# Designing a minibinder against UPF0122 protein GX044_04745

Our target is the UPF0122 protein GX044_04745, from Bacillota.

Target sequence: MLDQLNRVNLLYDIYGPLLTGRQQEVLRLYFSDNLSLGEIAAEYGISRQAVHDLIRRAVAAMEALESKLGLYSRFQYQQERLMEADQILSRPVLQEEDLARLRQLVRELRLKNEQ

Starting binder: MSPGGRERARRRKRRLEELFAQEMRDIQESAERIAKAGLEGAIRLQREAARRQNRTLDKVEEVLA

In silico complex, binder last:
């Protein structure tokens, strides 16, 4: 579950603007503001089960967008490779294996762009 | 390594640092534009970002050659 919580927050950063205002609000209340299902239920005047269903549907909407667009997956793939390149380039002197790794990172990024 | 060799290595390293730092900024800026776009706009902006990244990768490959 920590990975699931982090995934929802990252999906929200990308897909949040494509969600309805109600979906945005319920996700913000639950995942960002840490309100309980009961607290949200009281705020909306509905049952806890209905709040749980709202959250589940909002998360499913972001996952459906990700299955079609892959923007989160692509961003993470790029970030991992660019962070490794940055780490290599922080070394005072680059050895041949450092340059070879940078070349490989470039190939991986280019290949992803062809998908 | 000779003094000339060390200077060339430092210039290469600085150029690579510049290119990767710019690419990190460009990815973040692209993500922000995509997040503000509607669905069709997000698809178009992602394609534009990939083409721009490929141009930067061409420059990195030239430096690494």
């Amino acid at each position: 579950m920590l990975d699931q919580l982090n995934r929802v927050n990252l999906l929200y950063d990308i897909y949040g603007p494509l969600l309805t205002g109600r979906q945005q609000e319920v996700l913000r209340l639950y995942f960002s503001d840490n309100l309980s299902l009961g607290e949200i239920a009281a705020e909306y005047g509905i049952s806890r089960q209905a709040v749980h269903d709202l959250i589940r549907r909002a998360v499913a909407a972001m996952e459906a967008l990700e299955s079609k667009l892959g923007l989160y997956s692509r961003f993470q793939y790029q970030q991992e490779r660019l962070m490794e390149a940055d780490q290599i380039l922080s070394r005072p002197v680059l050895q041949e294996e450092d340059l070879a790794r940078l070349r490989q990172l470039v190939r991986e990024l280019r290949l992803k762009n062809e998908q | 390594m000779s003094p000339g060799g060390r200077e060339r290595a430092r210039r290469r390293k600085r150029r690579l640092e510049e290119l990767f730092a710019q690419e990190m900024r460009d990815i973040q800026e692209s993500a922000e534009r995509i997040a503000k776009a509607g669905l069709e706009g997000a698809i178009r902006l992602q394609r534009e970002a990939a083409r721009r990244q490929n141009r930067t990768l061409d420059k990195v490959e030239e430096v690494l050659a």

Every structure here is modeled, so each effect on binding is a prediction rather than a measurement.

## Along the two helices

We begin on the binder's second helix with Asn54→Met and Leu64→Lys. Asn54 hydrogen-bonds to the target's Asn113, while Leu64 lies against the target's Leu102 and Arg103. The mutant scores far below the starting design. No reliable complex emerges, so we cannot inspect its contacts. Losing a polar partner or placing a positive charge near Arg103 could each be costly.

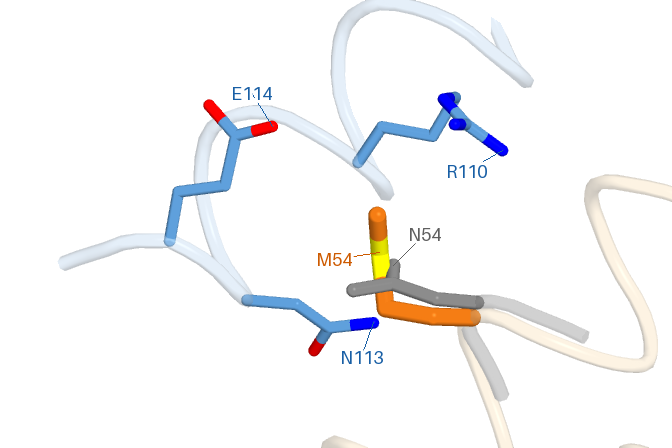
Asn54→Met near target Arg110, Asn113 and Glu114, with the old side chain gray, the new one orange and the target's residues blue. These views use one predicted model apiece and draw its polar contacts as dashes; only those that persist from model to model count as bonds in the text.

On the first helix, take Glu23→Gln and Ala31→Gly, whose original residues touch target Leu82 and Phe75, respectively. This pair is computed to be favorable, and becomes the running best. Gln23 stays on Leu82, while Gly31 has no lasting contact. Removing a charge beside a leucine plausibly helps, though the edits are not separated.

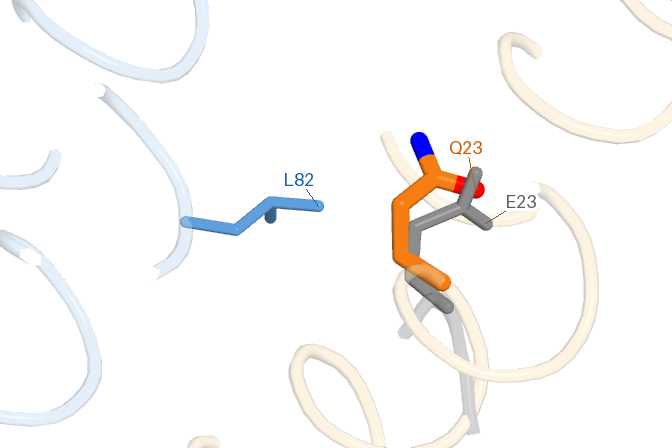
Glu23→Gln beside target Leu82.

Next come Glu17→Ile, at a residue resting on target Leu89, and Gly31→Ala, at one with no steady partner. The mutant scores level with the running best and is set aside. Ile17 still meets Leu89, and Ala31 grazes Phe75. Unless the effects cancel, glycine was not the source of the previous gain.

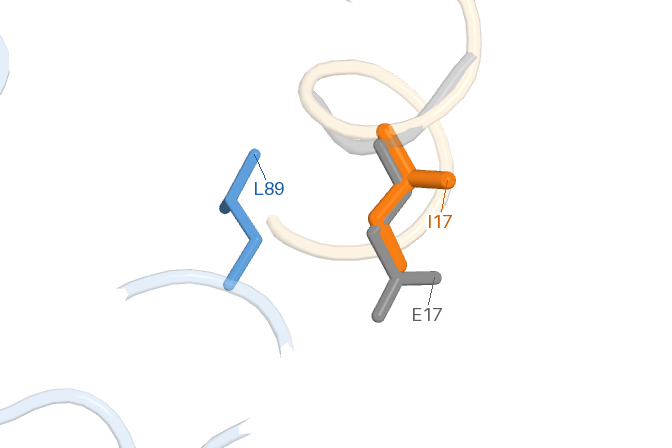
Glu17→Ile beside target Leu89.

Now consider Ala37→Phe and Leu57→Phe. Ala37, in the binder's loop, brushes target Leu18; Leu57 sits among target Val106, Leu109 and Arg110. The result is computed to be strongly unfavorable. Both rings keep the old partners, so the contacts do not explain the drop. Perhaps a ring fits poorly at 57 or disturbs the loop.

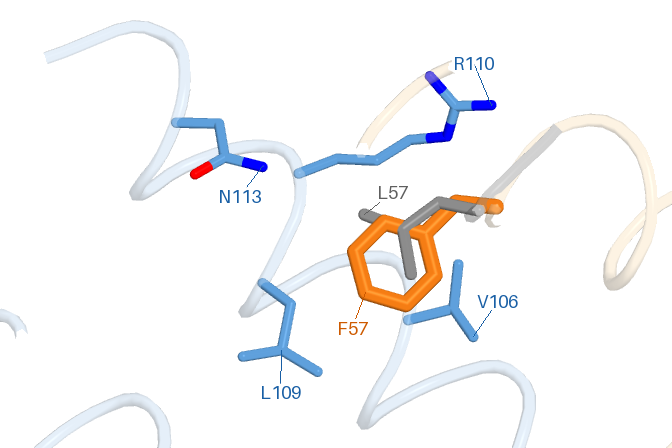
Leu57→Phe among target Val106, Leu109, Arg110 and Asn113.

Arg12→Tyr and Leu64→Phe alter the binder's two ends, where Arg12 leans on target Leu99 and Leu64 on Leu102 and Arg103. This mutant scores below the running best. Tyr12 lets go of Leu99, Phe64 shifts from Leu102 to Leu99, and binder Glu61 loses its salt bridge to target Arg110. The rings may be unsettling this end of the interface.

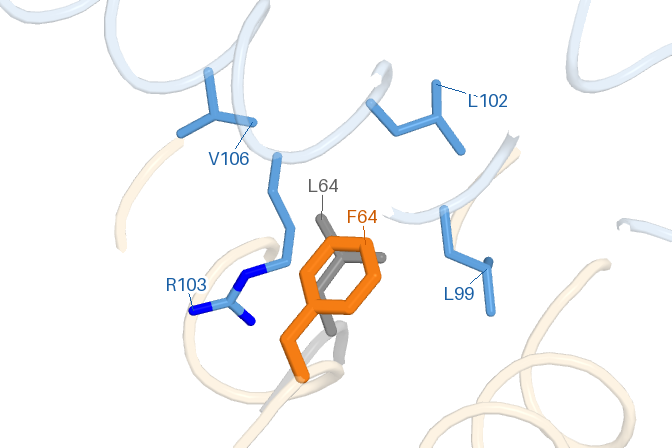
Leu64→Phe near target Leu99, Leu102, Arg103 and Val106.

## The middle of the interface and its flanks

What about Glu17→Arg with Gln46→Tyr? Glu17 touches target Leu89, and Gln46 lies on target Leu71 and Arg74. The combination is computed to be unfavorable. Arg17 hydrogen-bonds to Leu89's backbone, and Tyr46 to Arg74 and Gln115's backbone. But Tyr46 leaves Leu71, and binder Lys13 trades its backbone bond from Leu89 to Pro92. Exposed hydrogen bonds compete with water and may not repay such rearrangements.

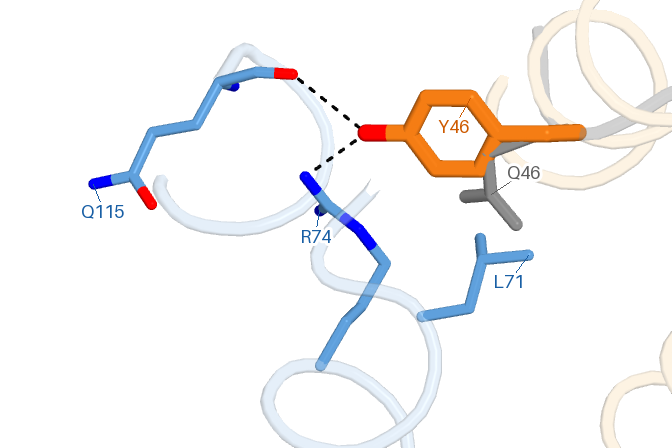
Gln46→Tyr near target Leu71, Arg74 and Gln115.

The following mutant pairs Ile27→Leu, at a residue against target Phe75 and Gln78, with Leu64→Glu, beside target Leu102 and Arg103. It scores far below the running best. Leu27 keeps its partners and adds Gln79, while Glu64 retains only Arg103, without a salt bridge. An unpaired charge near leucines could be responsible, as could the altered branching at 27.

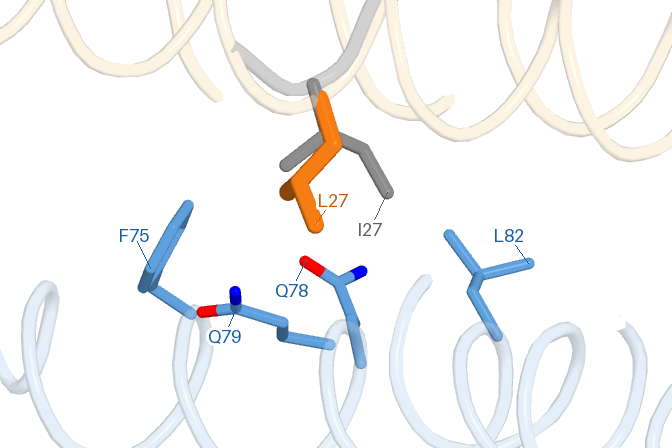
Ile27→Leu among target Phe75, Gln78, Gln79 and Leu82.

Then we have Gln23→Leu, facing target Leu82, and Gln46→Ser, facing target Leu71 and Arg74. Together they score above the running best, and both carry forward. Leu23 remains on Leu82, while Ser46 only skims Leu71. A better hydrophobic match at 23 is the likely reason, although serine may contribute.

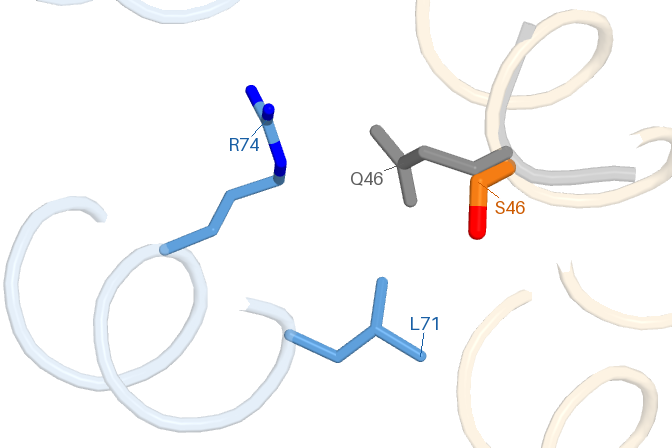
Gln46→Ser near target Leu71 and Arg74.

Now take Ala42→Lys and Gln53→Met. Ala42 has no regular contact, and Gln53 hydrogen-bonds to target Gln78 and Asn113. The mutant is computed to be strongly favorable and becomes the running best. Lys42 lies along target Leu18 and Leu71 and hydrogen-bonds to Ile14's backbone, while Met53 settles against Gln78 and Leu109. Lysine seems well suited here, with a greasy stem for the leucines and an amine for a backbone carbonyl.

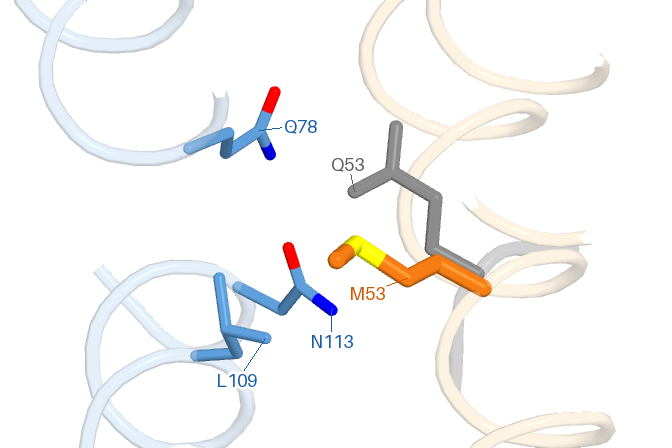
Gln53→Met among target Gln78, Leu109 and Asn113.

With Phe20→Tyr and Gly38→Leu, we change a ring nestled among target Leu82, Ala85, Leu89 and Leu102, and a loop residue grazing Leu18. The score falls far below the running best. Tyr20 adds a hydrogen bond to Leu102's backbone and Leu38 presses on Leu18, but binder Lys42 loses its bond to Ile14. Burying a hydroxyl may be expensive, or the loop may need glycine's flexibility.

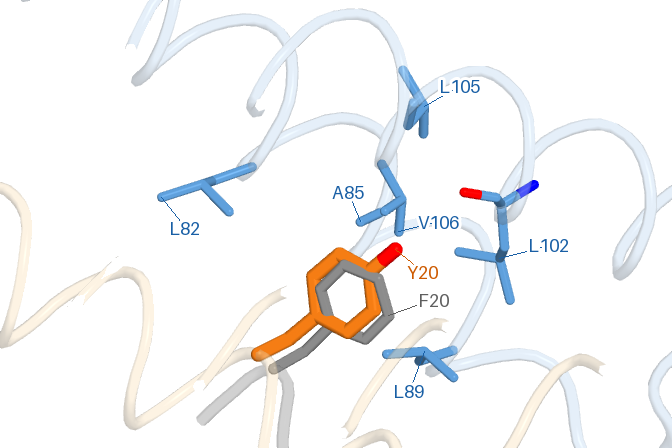
Phe20→Tyr among target Leu82, Ala85, Leu89, Leu102, Leu105 and Val106.

Ser46→Gln and Met53→Gln restore two starting residues. Ser46 only skims target Leu71 and Arg74, while Met53 contacts Gln78 and Leu109. The pair is computed to be neutral, so the running best stands. Both glutamines recover their original contacts. Barring cancellation, this points to Leu23 and Lys42 as the main sources of the last two gains.

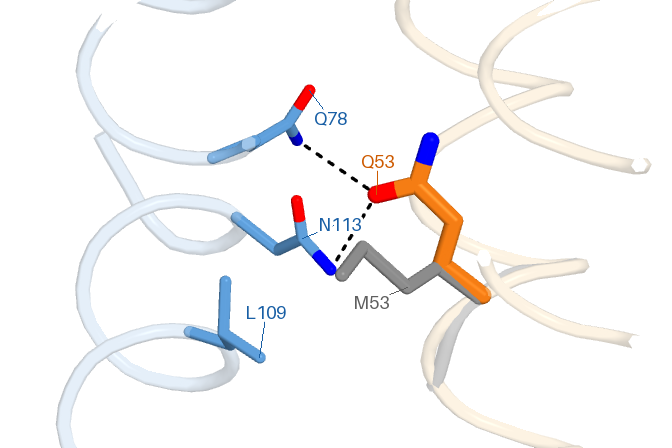
Met53→Gln among target Gln78, Leu109 and Asn113.

## The binder's ends and the edge of its loop

Next are Leu16→His, against target Leu89, and Glu61→Asp, at a residue that touches target Val106 and pairs with Arg110. This mutant is computed to be strongly unfavorable. His16 stays on Leu89; Asp61 keeps the salt bridge but no longer reaches Val106. Both edits weaken nonpolar contact, which may matter more than preserving the charge pair.

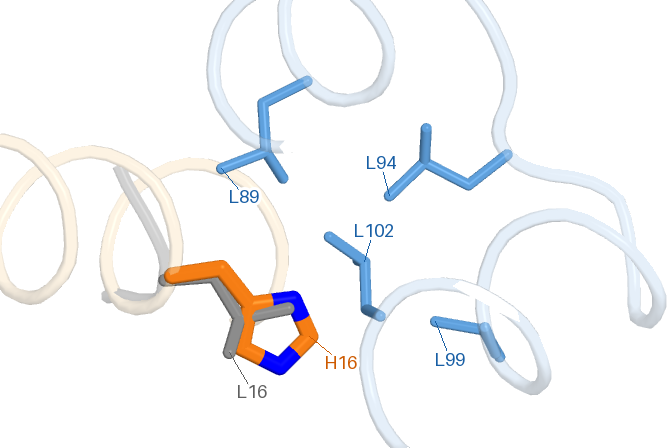
Leu16→His near target Leu89, Leu94, Leu99 and Leu102.

Ile34→Val shortens a residue grazing target Leu71, and Leu64→Phe again replaces the contact with Leu102 and Arg103. The mutant scores about even with the running best and is not kept. Val34 meets Phe75, and Phe64 again turns to Leu99 as binder Glu61's salt bridge disappears. This casts suspicion on Tyr12 in the earlier pairing, though the background has changed.

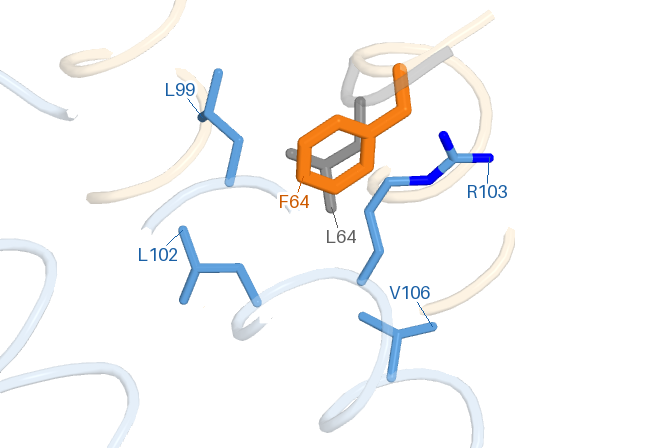
Leu64→Phe near target Leu99, Leu102, Arg103 and Val106.

Consider Arg12→Glu, beside target Leu99, with Asp58→Ser, which replaces a salt bridge to target Arg110. The computed effect is negligible, and neither edit is adopted. Glu12 loses Leu99, while Ser58 hydrogen-bonds to Arg110. Both original contacts appear dispensable, perhaps because binder Glu61 still pairs with that arginine.

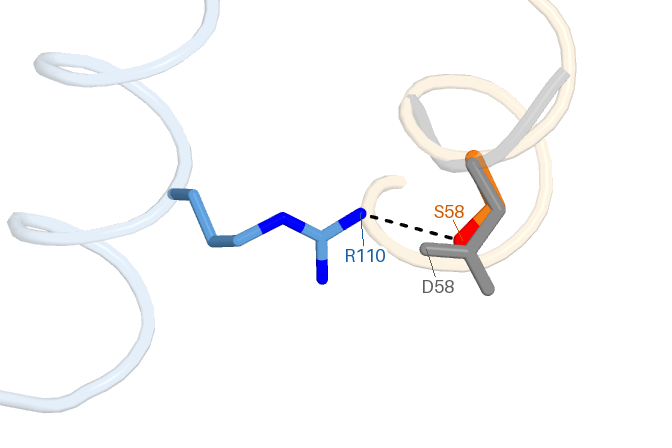
Asp58→Ser beside target Arg110.

Arg12→Phe and Asn54→Glu revisit the contacts with target Leu99 and Asn113, respectively. The mutant scores far below the running best. Its placement on the target is too uncertain to read. Both replacements of Asn54 have now accompanied this result, suggesting that its amide matters, although neither was tested alone.

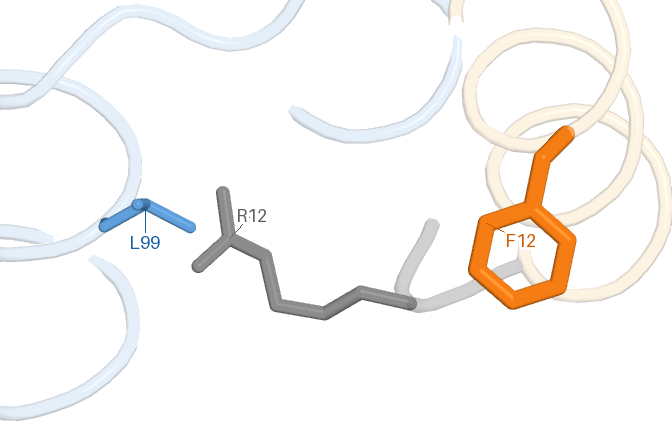
Arg12→Phe near target Leu99, with the mutant laid onto the earlier design's pose.

Now Asp58→Ser joins Leu64→Pro, altering the salt bridge to target Arg110 and the contact with Leu102 and Arg103. This is computed to be neutral, leaving the running best in place. Ser58 again hydrogen-bonds to Arg110, and Pro64 makes no sustained contact. So close to the chain's end, a helix breaker probably disrupts little. Lost packing at 64 therefore seems insufficient to explain the lysine and glutamate mutants.

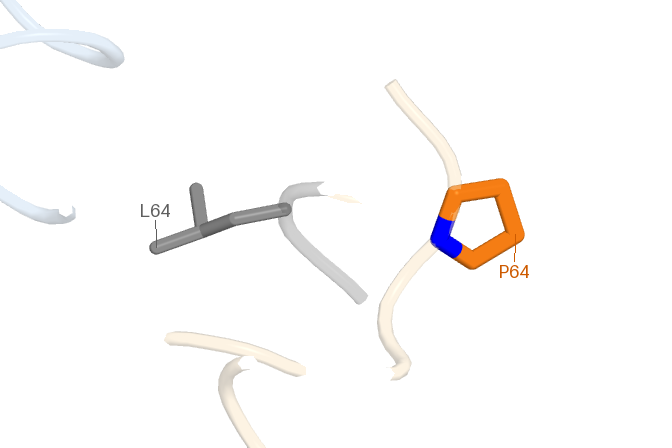
Leu64→Pro, with the old binder laid onto the new pose and no target residue close enough to draw.

Take Ala35→Ser, which lightly touches target Asp13, Ile14 and Pro17, with Lys59→Glu, which has no steady target partner. The mutant scores alongside the running best and is not retained. The contacts are unchanged, as we might expect for peripheral positions.

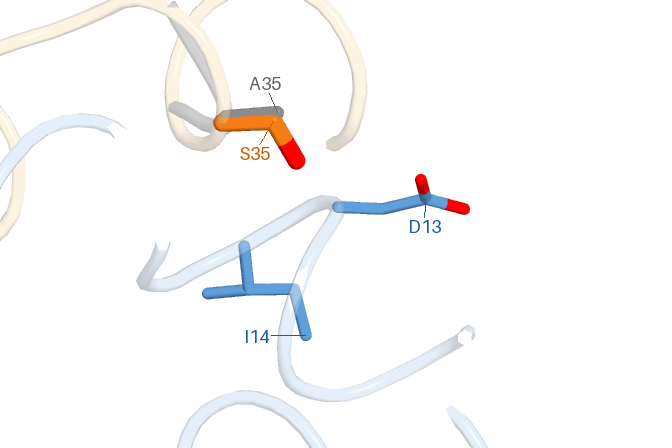
Ala35→Ser near target Asp13 and Ile14.

## What the target asks of a binder

The best design overall carries Glu23→Leu, Ala31→Gly, Ala42→Lys, Gln46→Ser and Gln53→Met. It scores far above the start, with a confidently predicted interface.

Final binder: MSPGGRERARRRKRRLEELFAQLMRDIQESGERIAKAGLEGKIRLSREAARRMNRTLDKVEEVLA

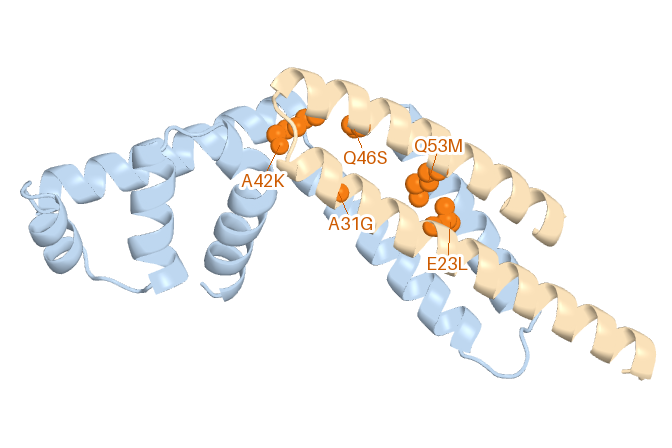
The final complex, with the target pale blue, the binder pale orange and side chains that differ from the start as orange spheres.

The predictions favor a hydrophobic stripe on the binder's first helix: Leu16, Phe20, Leu23, Met24 and Ile27, covering the target from Phe75 to Leu89. Binder Lys13 borders it with bonds to the target's backbone. On the second helix, they favor Leu57 and Val60 against target Val106, a glutamate at 61 long enough to reach both Val106 and Arg110, and Asn54 opposite Asn113. At binder position 42, they favor lysine, spanning target Leu18 and Leu71 to reach Ile14's backbone.

Binder positions 31, 35, 46, 53, 58 and 59 appear more forgiving. Since edits came in pairs, the warnings are tentative, but the predictions argue against polar groups at 16 and 20, bulk at 57 or in the loop at 37 and 38, aromatic rings at 12, charge at 64, shortening Glu61 and replacing Asn54.